A minibinder against Stage V sporulation protein S

The surface that the binder covers on Stage V sporulation protein S takes in parts of several strands, two loops and a short stretch of helix. The binder is a helical miniprotein of 73 residues.

Target sequence: MEGIKMELVTLRVKTKSIPNKIGSAIAGMTKEGKSVVLQCIGNGAIGQATKAIAIANKFVSKEGFKFISEPVFIDLVIDEKERTGMKLLLSTVEAPVQETNE

Starting binder sequence: NSYEEAKSNVLAYLRGAGFVVTEDDVAELMDVVRKSKDVEKIREKMESLGLEPYSKEEAAEILMAFAEIIKNQ

Modelled complex:
Amino acid sequence: MEGIKMELVTLRVKTKSIPNKIGSAIAGMTKEGKSVVLQCIGNGAIGQATKAIAIANKFVSKEGFKFISEPVFIDLVIDEKERTGMKLLLSTVEAPVQETNE
Amino acid sequence: NSYEEAKSNVLAYLRGAGFVVTEDDVAELMDVVRKSKDVEKIREKMESLGLEPYSKEEAAEILMAFAEIIKNQ
């Protein structure tokens, strides 16, 4: 399988991010051979990112793989203030294809 | 045409910065930039599209980049 290229794409996720848009982007970029990382800043960002991953898994449910994530803390300086954020590193793992509704 | 080229360049700029953004989103943002060079209006519009800048400073940098891209068209 010509699978995921080594290109890494970092997508921003914050409290006001729209999970469906992010989830669709995760699925699309992964099918293009890119590796996706979600960079979460703010208290609600992790929730939105988690929803986005779940949505991405719905988008690929018939593709034979699913997403898993590895959370990693990051330190950022925003407006001269230190902020702790999180990256969710996404990988694909083999998954049973859901049976179709015929 | 120069409008479509500017839109493509703004789209590429935002995607390079990590925003998940569509051509329609960019068209709305360009409209705000043309009507106002107000950093707060740009920031407010971006937030309504789910495109939240990290800070006022970044919003100002984005506005300046948009203005330059649009001016060169």

All structures and outcomes here are computed predictions, not measurements. Each variant is built on the running best, initially the starting design, which cannot be placed on the target with confidence.

With Gly18Ile, the predicted interface is likely worse than that of the running best. Neither version of this binder loop gives a reliable complex, so there are no contacts to explain the drop.

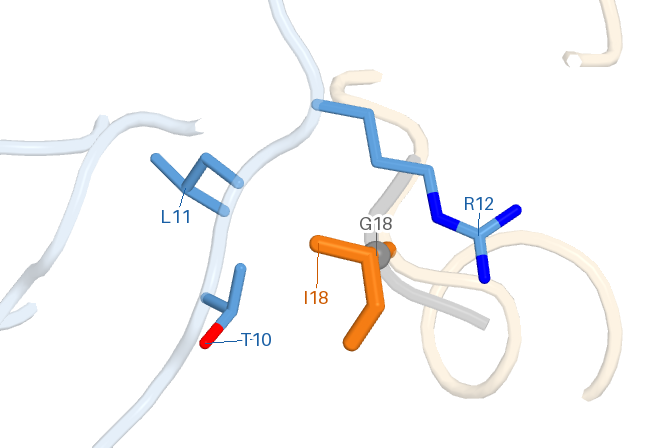
Gly18Ile, with the old residue in gray, the new side chain in orange and target Thr10, Leu11 and Arg12 in blue. These views use one predicted model apiece and draw its polar contacts as dashes; some don't hold up in repeat predictions, and the text doesn't count them.

Ser55Lys, in another binder loop, is predicted to underperform the running best. The placement stays uncertain, leaving the cause unclear, and the starting design is retained.

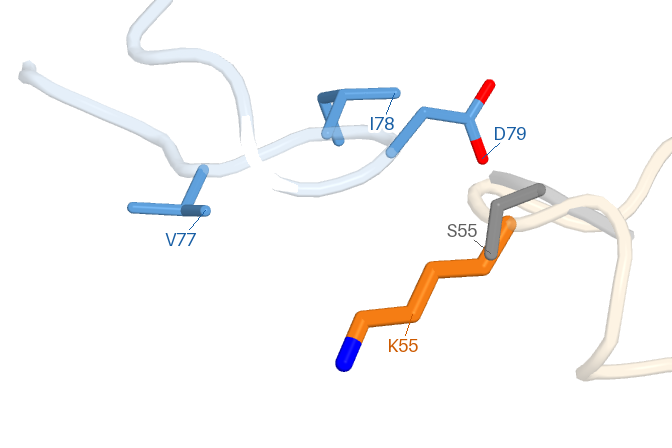
Ser55Lys with target Val77, Ile78 and Asp79.

For Ala17Leu, predicted affinity is improved. The binder now adopts a defined position, with the backbone of Leu17, in its first helix, hydrogen bonding to target Arg12. Alanine has the same backbone, so leucine probably acts indirectly, perhaps by steadying the end of the helix. The mutation is kept.

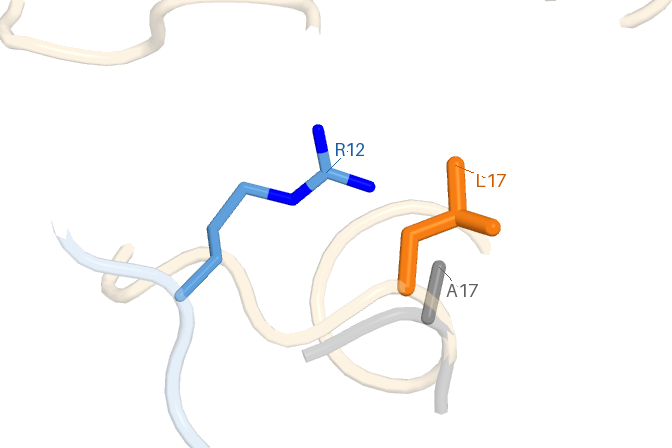
Ala17Leu with target Arg12.

Gly18Ile, now on the Leu17 background, brings a computed gain in affinity and is carried forward. Glycine already makes a main-chain hydrogen bond with the backbone of target Arg12; isoleucine preserves it and rests against target Thr10, Arg12 and Gln39. Elsewhere, binder Glu52 trades its salt bridge with target Lys14 for hydrogen bonds to Arg12 and Thr15, and binder Arg43 approaches the similarly charged target Lys16. The reversal from the earlier result suggests that this mutation helps only once the binder is seated.

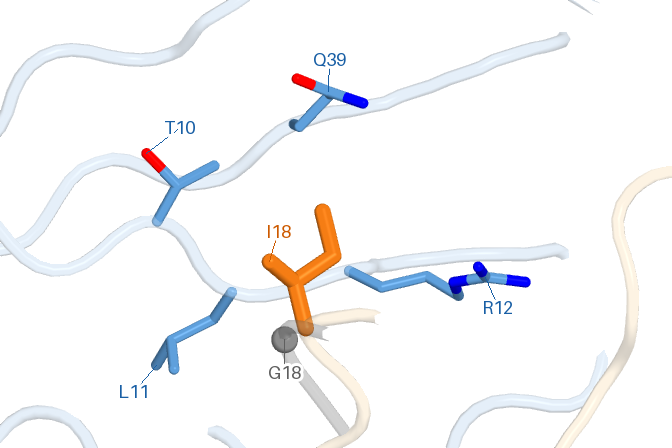
Gly18Ile with target Thr10, Leu11, Arg12 and Gln39.

The modelled interface for Glu57Asp is about equal to that of the running best. Either acid, on the binder's fourth helix, lies against target Asp79, so shortening the side chain leaves two negative charges together. Binder Arg43 moves away from target Lys16 without evident benefit, and the mutation is not kept.

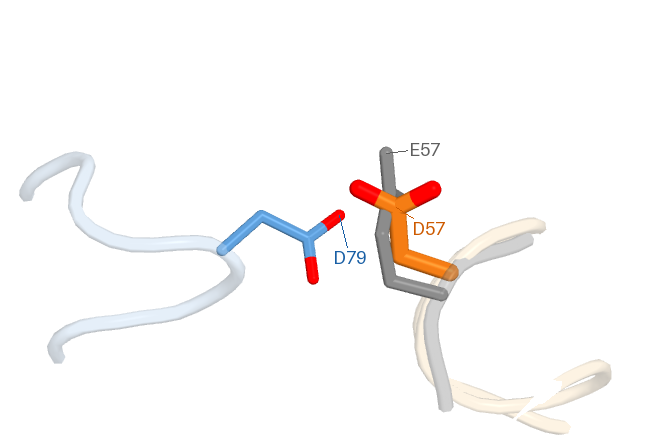
Glu57Asp with target Asp79.

With Tyr54Asp, the binder is predicted to fall far short of the running best. This loop tyrosine lies against target Arg12, Lys14, Ile41 and Ile78 and hydrogen bonds to Gln39. Aspartate forms salt bridges with both basic residues and still touches Ile78, but loses Ile41 and Gln39. Charge pairing is apparently a poor substitute for a broad ring with a polar tip.

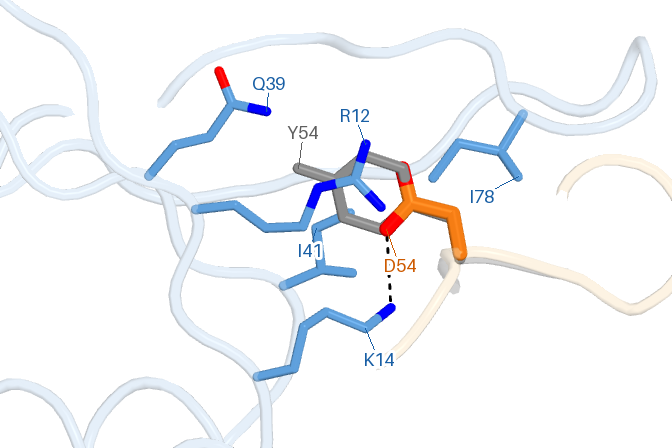
Tyr54Asp with target Arg12, Lys14, Gln39, Ile41 and Ile78.

Expected affinity for Ile18Asp is essentially unaltered. Aspartate retains the main-chain bond to target Arg12 and touches Thr10 and Leu11, giving up the packing against Arg12 and Gln39; binder Arg43 again leaves target Lys16. Since such different side chains do equally well, the earlier gain may owe more to replacing a flexible glycine than to hydrophobicity. Ile18 stays.

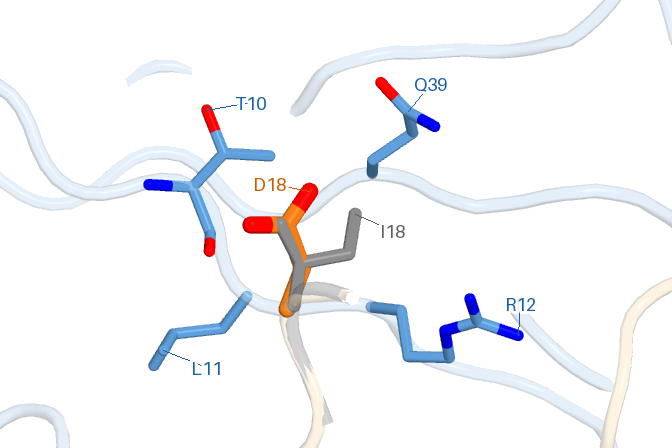
Ile18Asp with target Thr10, Leu11, Arg12 and Gln39.

Phe19Gly gives a large loss in predicted affinity. The phenylalanine, in the same binder loop, leans on target Arg12, and without it no reliable complex emerges. Glycine both removes the ring and loosens the backbone, and either could be responsible.

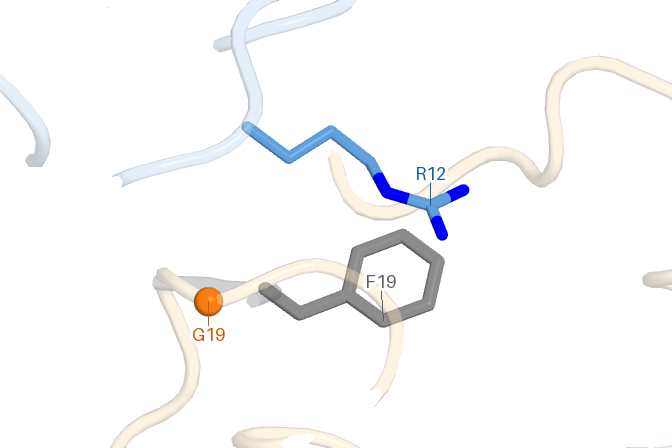
Phe19Gly, laid onto the earlier design's pose, with target Arg12.

For Glu57Arg, the computed interface is likely better than that of the running best. Arginine still lies against target Asp79, but now forms salt bridges with both Asp79 and Glu80, and binder Glu52 regains its bridge to target Lys14. Given that aspartate here made little difference, turning repulsion into attraction is the plausible cause. This becomes the running best.

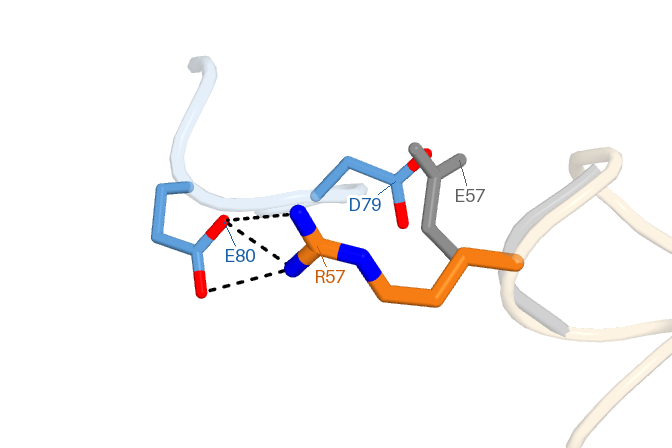
Glu57Arg with target Asp79 and Glu80.

Phe66Ile is predicted to perform like the running best. Neither side chain, farther along the binder's fourth helix, makes a lasting contact with the target, which fits the neutral result. Phe66 is retained.

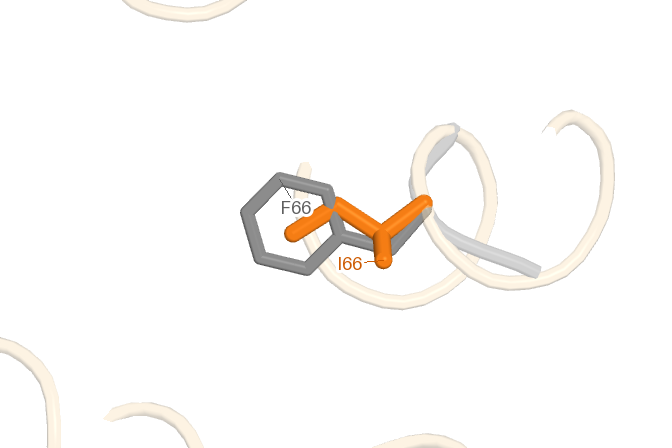
Phe66Ile, with no target residue near enough to be drawn.

With Glu47Lys, modelled affinity is severely compromised. Glu47, on the binder's third helix, forms a salt bridge with target Lys16. Lysine still touches that residue but sets positive charge against positive, a likely reason for the drop. The effect spreads, as binder Val20 loses target Ala25 and binder Glu52 loses its bridge to Lys14.

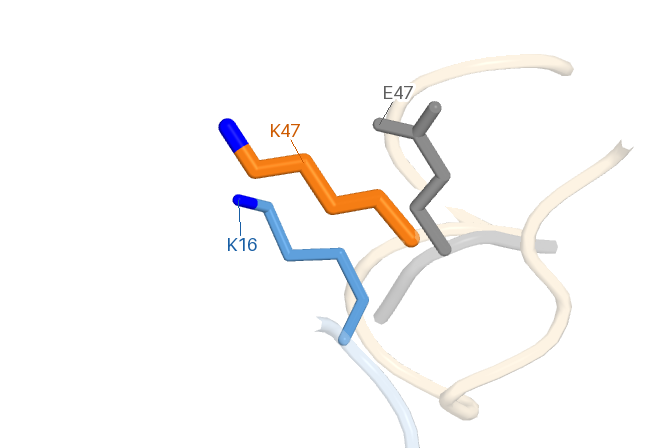
Glu47Lys with target Lys16.

Glu52Trp shows a large loss in computed affinity. This loop glutamate lies against target Lys14 and Lys16, pairs with the charge of Lys14 and hydrogen bonds to the backbone of Thr15 and Lys16, while its own backbone bonds to Arg12. With tryptophan, the binder has no dependable placement, presumably because a bulky neutral ring cannot reproduce that polar network.

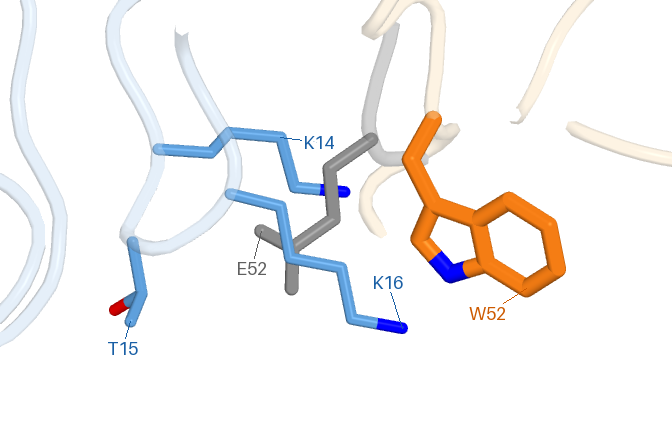
Glu52Trp with target Lys14, Thr15 and Lys16.

The predicted interface for Phe19Gln is likely far worse than that of the running best. With the ring gone from target Arg12, the complex is again ill defined. Glutamine lacks glycine's unusual flexibility, so the two variants together point to the large nonpolar side chain itself.

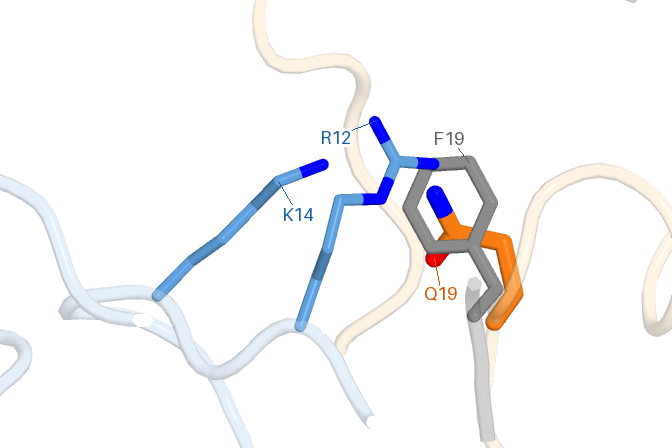
Phe19Gln with target Arg12 and Lys14.

Ser55His is expected to underperform the running best by a wide margin. Serine hydrogen bonds to target Asp79, whereas histidine rests against Ile78 and Asp79 without that bond. Binder Arg57 also stops packing against Asp79, and binder Glu52 loses its bridge to target Lys14, suggesting that the larger residue displaces its neighbours.

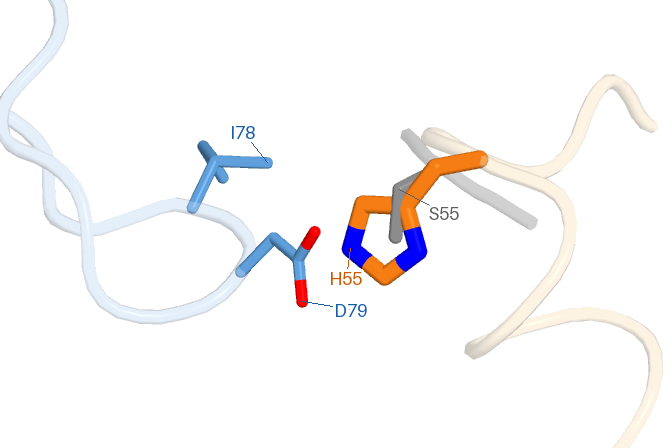
Ser55His with target Ile78 and Asp79.

Predicted affinity for Ser55Trp is greatly reduced. The hydroxyl that bonds to target Asp79 is gone, and the binder can no longer be positioned reliably. Lysine, histidine and tryptophan all fare worse than serine, consistent with a site suited to a small hydrogen-bond donor.

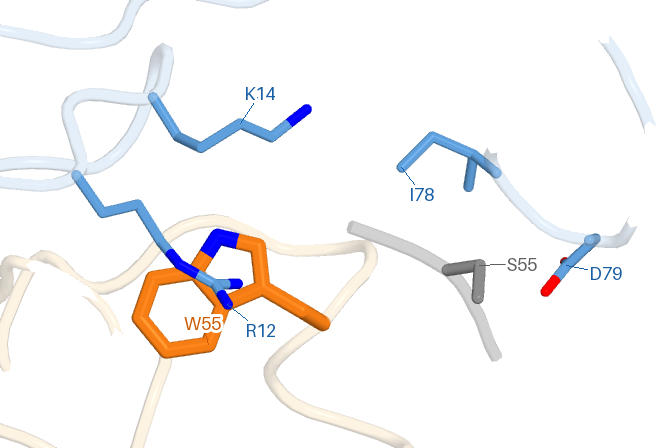
Ser55Trp, laid onto the earlier design's pose, with target Arg12, Lys14, Ile78 and Asp79.

Tyr54Ile brings a steep loss in modelled affinity, and no well-defined complex remains. Isoleucine is hydrophobic, but probably cannot span the patch from target Arg12 to Ile78, and it has no hydroxyl for Gln39. Like aspartate, it seems unable to stand in for the whole tyrosine.

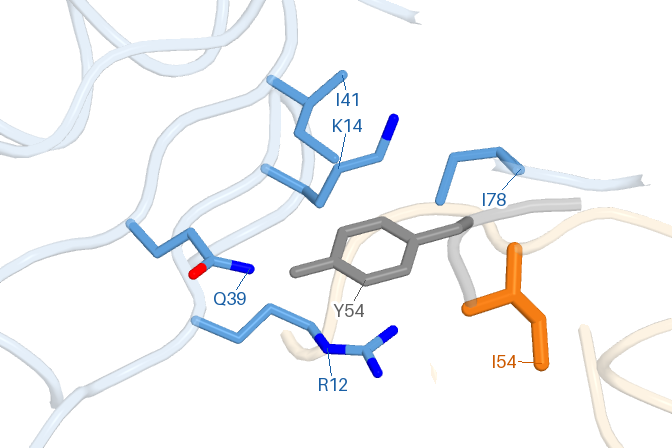
Tyr54Ile, laid onto the earlier design's pose, with target Arg12, Lys14, Gln39, Ile41 and Ile78.

With Glu52Arg, the computed interface is likely far worse than that of the running best, and the placement becomes uncertain. Arginine would bring positive charge to target Lys14 and Lys16 and, like tryptophan, lacks a carboxylate to accept hydrogen bonds from that loop's backbone.

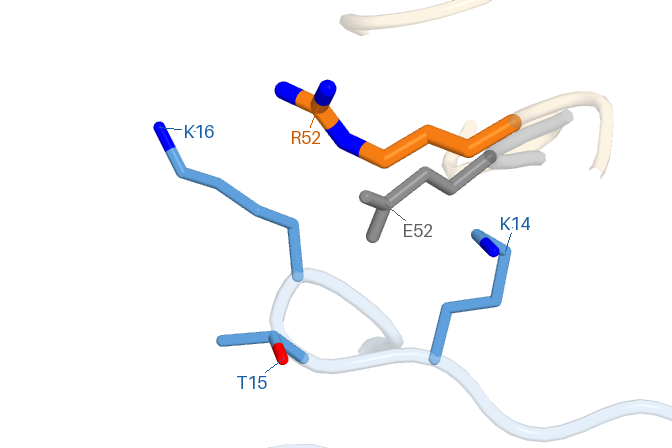
Glu52Arg with target Lys14, Thr15 and Lys16.

The best design overall is Ala17Leu + Gly18Ile + Glu57Arg, which has a confidently modelled interface and is predicted to bind far better than the start.

Final binder sequence: NSYEEAKSNVLAYLRGLIFVVTEDDVAELMDVVRKSKDVEKIREKMESLGLEPYSKREAAEILMAFAEIIKNQ

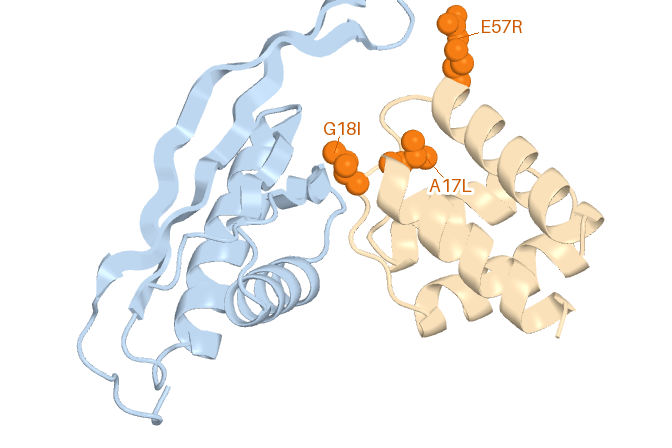
The final complex, with the target in pale blue, the binder in pale orange and the side chains that differ from the start as orange spheres.

The predictions favor a binder that surrounds target Arg12, with backbone hydrogen bonds from binder positions 17, 18 and 52, the rings of Phe19 and Tyr54, and a salt bridge from Glu58. Leucine is preferred over alanine at 17, and with it in place, 18 accepts isoleucine or aspartate. They also favor complementary charge: binder Glu47 and Glu52 facing the target's Lys14 and Lys16, and binder Arg57 facing its Asp79 and Glu80, with the small Ser55 bonding to Asp79. Binder Val20, Asp25 and Leu49 engage the target helix, though these, like Glu58, are untested by mutation. The changes to avoid are removing the ring at 19 or 54, reversing the charge at 47, replacing the acid at 52 with a bulky or basic residue, and enlarging the side chain at 55.